Minibinder design against an Algoriphagus ferredoxin subunit

The target was the ferredoxin subunit of 3-phenylpropionate/trans-cinnamate dioxygenase from Algoriphagus. The site covered its N-terminal strand, a short helix and a further strand, with adjoining loops. All structures and binding outcomes here were computer predictions, not measurements.

Target sequence: MKNFILPFPQTKLHEMFPEKEIRQVDLDGLKVGITRIGDEFFAFESTCPHRMTSLIPGDISEEKEVICPLHSYRFDLKTGAVKAGMCRELEIYPVEIVEEGLKISIPKVSN

Starting 74-residue binder: QPDDVVRLPAFAFRDGDTVIFMTADGRELAFTTRDEVLAEARRTRDPRVRRALLRLAEQFGPDGKIDSDSFRLN

Here is the predicted structure of the unmutated complex.
Amino acid sequence: MKNFILPFPQTKLHEMFPEKEIRQVDLDGLKVGITRIGDEFFAFESTCPHRMTSLIPGDISEEKEVICPLHSYRFDLKTGAVKAGMCRELEIYPVEIVEEGLKISIPKVSN
Amino acid sequence: QPDDVVRLPAFAFRDGDTVIFMTADGRELAFTTRDEVLAEARRTRDPRVRRALLRLAEQFGPDGKIDSDSFRLN
């Protein structure tokens, strides 16, 4: 695993990541979407597996799913499982709140 | 040993037409144009943060505004 630390004071967690809004960050060229639901953070690949559309302008459902804005495909934020649609699972990245900010874990697997 | 930990000197994200830039020492900056980013880079003494700002400036479109494409900054 390669771990990225996004630096910010813990007092700014909710301000920096508003409820159910999707932020995109660049982790050494990898585009990662991040959203917050309550005190939980979820990180995922920013591109919808179906048609390569950005998930960033998408929505977050009450069932903790990210909804692609193009065809309303739905992906579970914990597992990446397809809840609506027919495509591969969404890639999910572990997120941990740490003293320094957020730690996001990216697999080191190359093609 | 934490062999695979990358502590970013800064990171940025888009908030509408504004780019929010956060540094590891807790500075929060907001930019709407490439020229604003370049001006901040000229004032920045920390070489890691300055490089991050210069890379951020490269993500702005030819009109000097943030690209509306899904392609992510920095």
């Amino acid at each position: 695993m390669k771990n990225f630390i996004l630096p910010f004071p813990q007092t700014k967690l909710h301000e920096m990541f508003p409820e159910k809004e999707i932020r995109q960050v660049d982790l050494d060229g990898l585009k990662v979407g991040i959203t917050r639901i309550g005190d939980e953070f979820f990180a995922f690949e920013s591109t919808c597996p179906h048609r390569m559309t950005s998930l960033i302008p998408g929505d977050i459902s009450e069932e903790k799913e990210v909804i692609c804005p193009l065809h309303s495909y739905r992906f579970d934020l914990k597992t990446g499982a397809v809840k609506a649609g027919m495509c591969r699972e969404l890639e999910i990245y572990p997120v941990e709140i740490v003293e320094e900010g957020l730690k996001i874990s990216i697999p080191k697997v190359s093609n | 040993q934490p062999d695979d930990v990358v502590r970013l000197p800064a990171f940025a994200f888009r908030d509408g037409d504004t780019v929010i830039f956060m540094t590891a020492d807790g500075r929060e900056l907001a930019f709407t144009t490439r020229d604003e980013v370049l001006a901040e880079a000229r004032r920045t003494r920390d070489p890691r943060v300055r490089r991050a700002l210069l890379r951020l400036a490269e993500q702005f479109g030819p009109d000097g505004k943030i690209d509306s494409d899904s392609f992510r900054l920095n």

The binder's first strand paired with the target's N-terminal strand, while its second and third lay against target Met16 and nearby residues. Each variant was made by editing the incumbent, the best binder up to that point.

Asp67Glu lengthened an acidic loop residue that had no steady target contact. Predicted binding improved greatly, and this variant became the incumbent. Glu67 made no steady contact either, but binder Met22 now rested on target Phe8, and backbone hydrogen bonds linked binder Pro2 and Asp69 to target Lys108 and Gln24, respectively. The effect was presumably indirect.

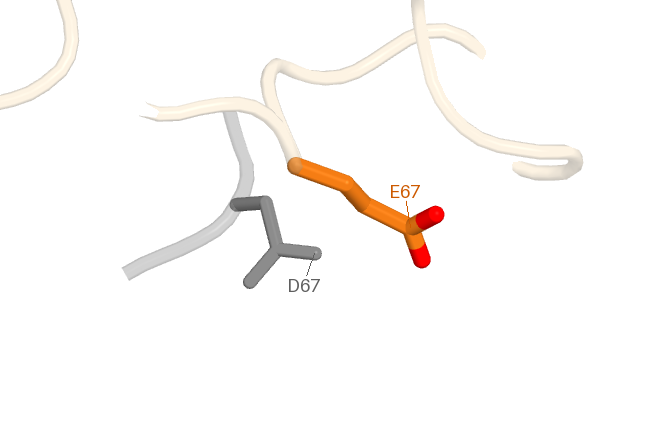
Asp67Glu, with no target residue close enough to draw; close-ups show the old side chain in gray, the new in orange and target residues in blue. Here and below, any dashes link polar atoms that lie close in one sampled model; the text follows the consensus of the predictions, so the two can differ.

Asp3Gly and Phe13Ile came together. Binder Asp3 had hydrogen-bonded to the backbone of target Met1, and second-strand Phe13 had lain against target Met16 and Arg23. Predicted binding was essentially unchanged, so the incumbent stayed. Gly3 only grazed the target, while Ile13 contacted target Phe17 and Arg23 and binder Ile20 picked up Met16. One hydrophobic arrangement may have substituted for another.

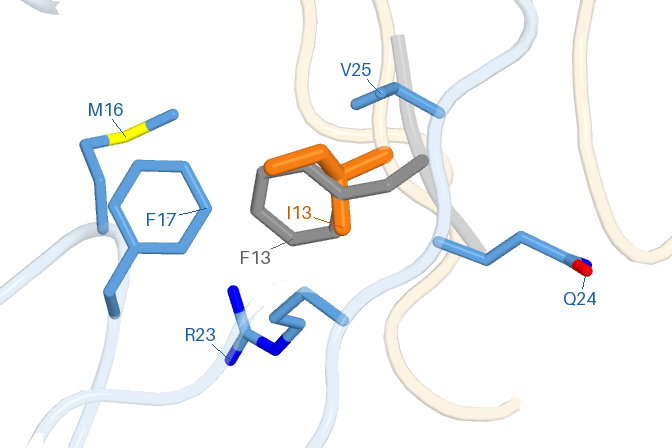
Phe13Ile with target Met16, Phe17 and Arg23.

Asp4Glu and Leu8Tyr altered the paired strand and the loop after it. Binder Asp4 had formed a salt bridge with target Lys108, and Leu8 had touched target Phe4 and Leu6 and made a backbone hydrogen bond with Ile5. Computed binding went down, and both edits were dropped. Tyr8 kept those contacts and added hydrogen bonds to target Asp28, but Glu4 lost the salt bridge, which may have outweighed the gain.

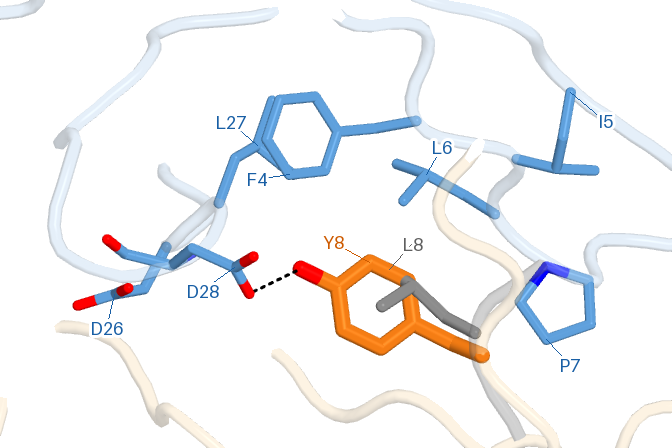
Leu8Tyr with target Phe4, Leu6 and Asp28.

Phe13Tyr added a hydroxyl to the ring beside target Met16 and Arg23, while Glu28Pro removed a loop charge that paired with target Lys12 but sat near target Glu15. The result was expected to be a stronger binder and became the incumbent. Tyr13 hydrogen-bonded to the target's Met16 backbone and reached Phe17, and binder Pro28 and Ile20 both settled against Met16. The new bond, fuller burial of the methionine and relief of charge repulsion could each have helped.

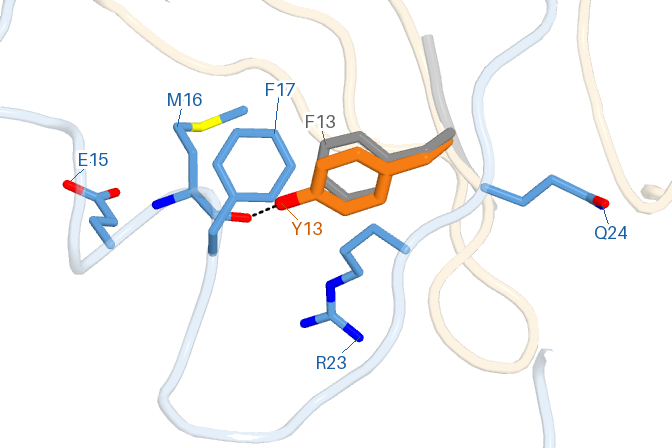
Phe13Tyr with target Met16, Phe17 and Arg23.

Tyr13Met replaced the residue bonded to the target's Met16 backbone, and Asp15Glu lengthened the second-strand salt-bridge partner of target Arg23. Predicted binding was reduced, and the incumbent stood. Glu15 kept the bridge, and Met13 kept the packing and added target Val25. Methionine has no hydroxyl, however, and the missing hydrogen bond was a plausible cost.

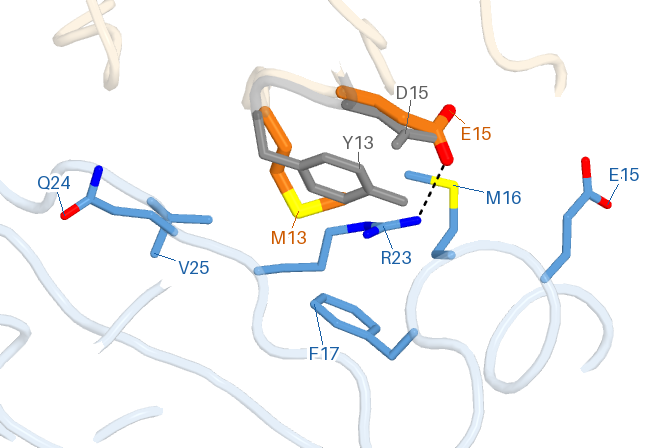
Tyr13Met and Asp15Glu with target Met16, Phe17, Arg23 and Val25.

Thr23Asp changed a third-strand residue that only brushed target Pro7 and Phe8. The edit was computed to be unfavorable and was discarded. Asp23 still grazed Pro7, so the contacts explained little, though aspartate generally suits strands less well than threonine.

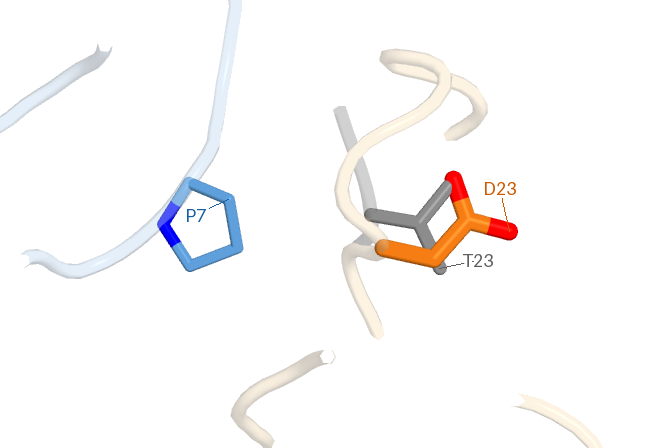
Thr23Asp with target Pro7.

Phe11Gln and Tyr13His made two second-strand aromatics more polar. Binder Phe11 had nestled among target Leu6, Pro7, Phe8, Met16 and Phe17, with Tyr13 alongside on Met16, Phe17 and Arg23. Computed binding fell sharply, and neither edit was kept. Gln11 and His13 hydrogen-bonded to the backbone of target Asp26 and Gln24, respectively, but both left Met16 and Phe17, and binder Asp15 lost its salt bridge. The new bonds probably could not repay the lost hydrophobic burial.

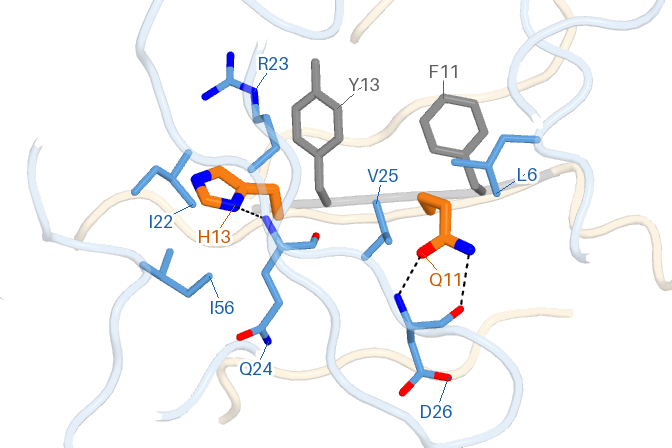
Phe11Gln and Tyr13His with target Leu6, Arg23, Gln24 and Asp26.

Pro28Phe enlarged the loop residue resting on target Met16. This variant was expected to be a weaker binder and was set aside. Phe28 touched target Glu15 as well as Met16, but binder Tyr13 lost contact with target Phe17. The ring may have disturbed neighboring packing, or the loop may have benefited from proline's rigidity.

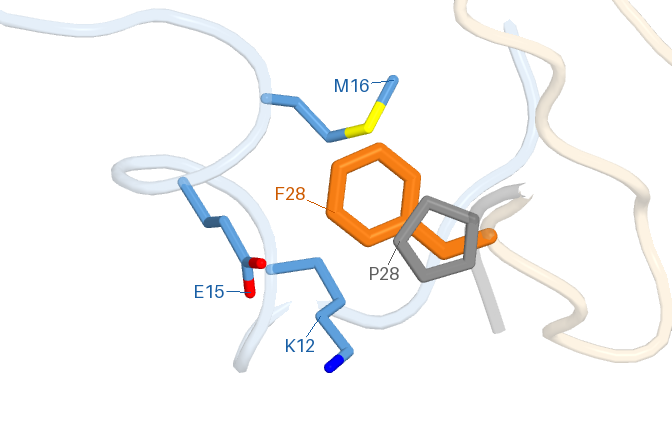
Pro28Phe with target Lys12, Glu15 and Met16.

Val6Leu changed a paired-strand residue lying on target Lys2 and Phe4. With it, Arg72Trp replaced a loop residue that touched target Asp26 and Gly29 and formed a salt bridge with Asp28. Predicted binding was much reduced, leaving the incumbent in place. Leu6 kept the strand pairing but lost Lys2, Trp72 lay along target Val25 to Leu27 with no salt bridge, and binder Phe11 lost target Leu6, Pro7 and Phe8. The added bulk may have pulled Phe11 from its seat.

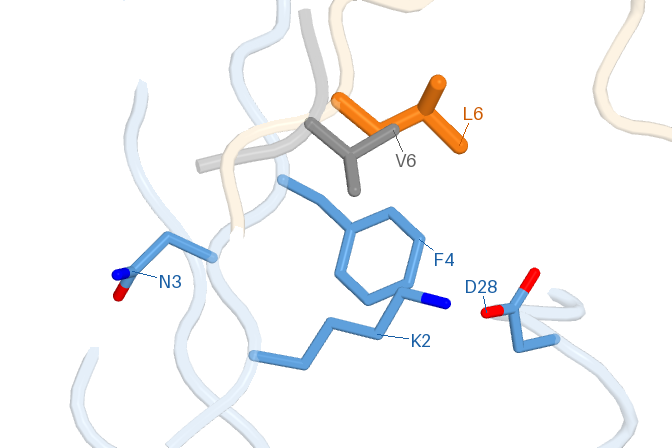
Val6Leu with target Lys2, Asn3 and Phe4.

Asp3Asn and Asp25Ala neutralized two loop residues, neither in steady contact with the target in the incumbent. Computed binding went up, and the pair was carried forward. Asn3 now touched target Met1, while Ala25 made no steady contact. Shedding negative charge may have suited a site with several acidic residues, but neither edit was tested alone.

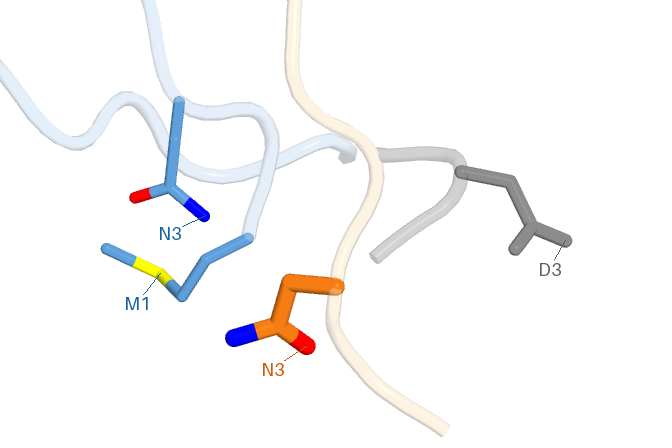
Asp3Asn with target Met1 and Asn3, the old binder laid onto the new pose.

Leu8Phe enlarged the residue touching target Phe4 and backbone-bonded to Ile5, and Asn74Tyr replaced the C-terminal residue hydrogen-bonded to target Asp28. The pair was computed to be strongly unfavorable and was dropped. Phe8 of the binder spread over target Phe4, Leu6, Pro7 and Leu27 but lost the backbone bond, and Tyr74 found no steady partner. The pose shifted and binder Tyr13 lost its hydrogen bond, suggesting that the wider packing came at the expense of alignment.

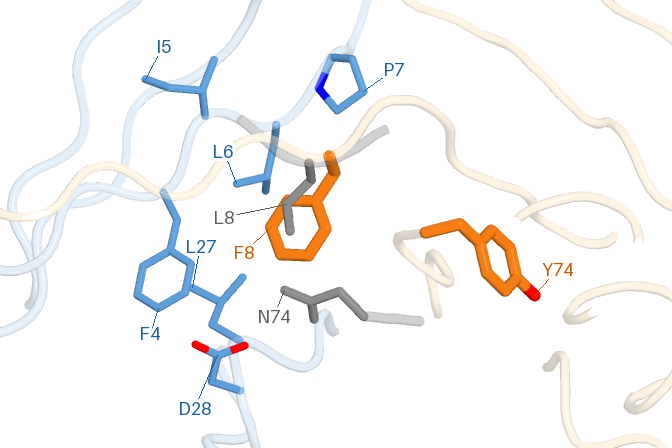
Leu8Phe and Asn74Tyr with target Phe4, Ile5, Leu6, Pro7, Leu27 and Asp28.

Asp15Tyr replaced the salt-bridge partner of target Arg23, and Thr23Phe enlarged the residue skimming target Pro7 to Pro9. Predicted binding dropped steeply, and the incumbent remained. The variant could not be placed reliably on the target, so its contacts were unknown. Loss of the charge pair and crowding were both possible causes.

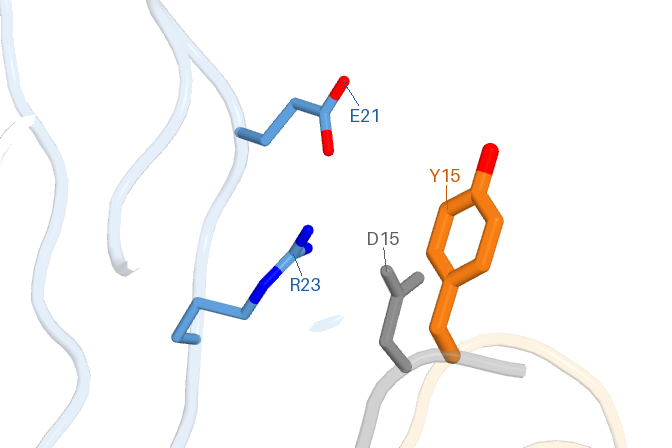
Asp15Tyr with target Glu21 and Arg23.

Arg72Tyr and Asn74His changed the binder's tail, where Arg72 lay over target Asp26, Asp28 and Gly29, and Asn74 hydrogen-bonded to Asp28. Computed binding went down, so both were discarded. Tyr72 still touched both aspartates, and His74 lay against target Phe4 and Asp28 without the hydrogen bond. This acidic patch probably preferred the positive charge and the amide.

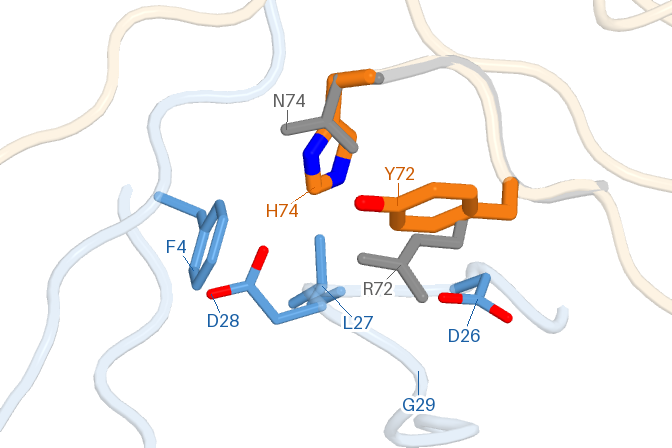
Arg72Tyr and Asn74His with target Phe4, Asp26, Asp28 and Gly29.

Arg7Tyr replaced a paired-strand residue that lay on target Ile5 and formed a salt bridge with Glu100, while Ala10Glu changed one that grazed target Pro7. A much weaker binder was expected, and the incumbent was retained. Tyr7 kept Ile5 but lost the bridge, and Glu10 had no steady contact. Trading a positive charge for a negative one may have been costly here.

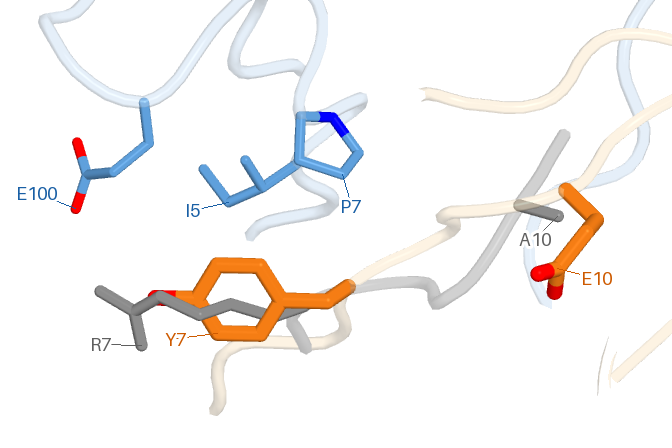
Arg7Tyr and Ala10Glu with target Ile5, Pro7 and Glu100.

Phe71Leu shrank a loop residue in marginal contact with target Asp26. Predicted binding was reduced, and the edit was not kept. Leu71 was equally marginal, while binder Ser70 traded contact with target Gln24 for a hydrogen bond to Asp26. These contacts did not clearly explain the loss.

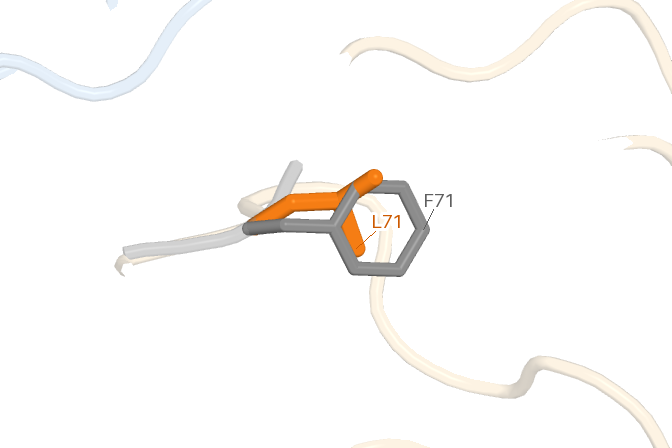
Phe71Leu, with no target residue close enough to draw.

Leu8Thr put a small polar side chain at the position touching target Phe4 and backbone-bonded to Ile5. Computed binding fell greatly, and the edit was dropped. Thr8 hydrogen-bonded to the Ile5 backbone but lost both the original main-chain pairing and the Phe4 contact. With the aromatic variants, this suggested that leucine's size and shape suited the position.

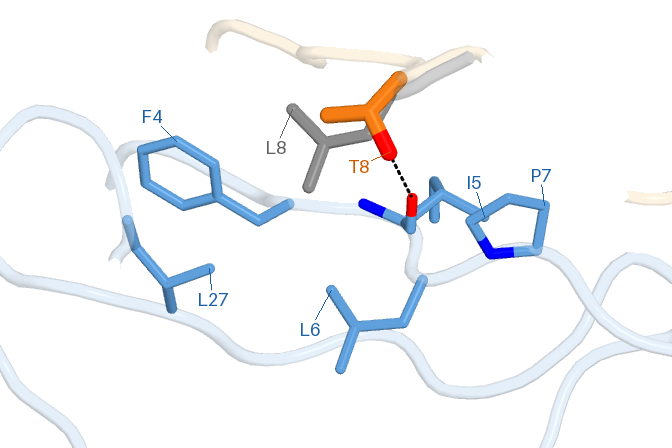
Leu8Thr with target Phe4, Ile5 and Leu6.

The best design carried Asp3Asn, Phe13Tyr, Asp25Ala, Glu28Pro and Asp67Glu. It had a confidently modelled interface and was expected to be a much stronger binder than the starting design.

Final sequence: QPNDVVRLPAFAYRDGDTVIFMTAAGRPLAFTTRDEVLAEARRTRDPRVRRALLRLAEQFGPDGKIESDSFRLN

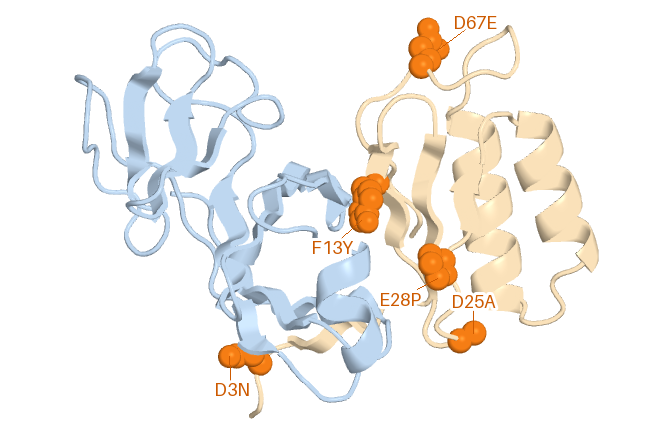
The final complex, with the target pale blue, the binder pale orange and side chains that differ from the start as orange spheres.

Overall, the predictions favored a binder whose residues 4 to 8 paired with the target's N-terminal strand, with valine at 6 and leucine at 8. The target's hydrophobic patch around Phe8, Met16 and Phe17 was best met by binder Phe11, Ile20, Met22 and Pro28, plus Tyr13 with its bond to the Met16 backbone. Around the rim, the favored binder-to-target pairs were Asp4 with Lys108, Arg7 with Glu100, Asp15 with Arg23, and Arg72 and Asn74 with Asp28, although these were only tested in double edits. Away from the main contacts, the predictions preferred binder Glu67, Phe71, Thr23 and the neutral pair at 3 and 25. They argued against polar replacements in the hydrophobic center, against aromatics in place of the charged or hydrogen-bonding rim residues, and against extra bulk that added contacts while loosening existing ones.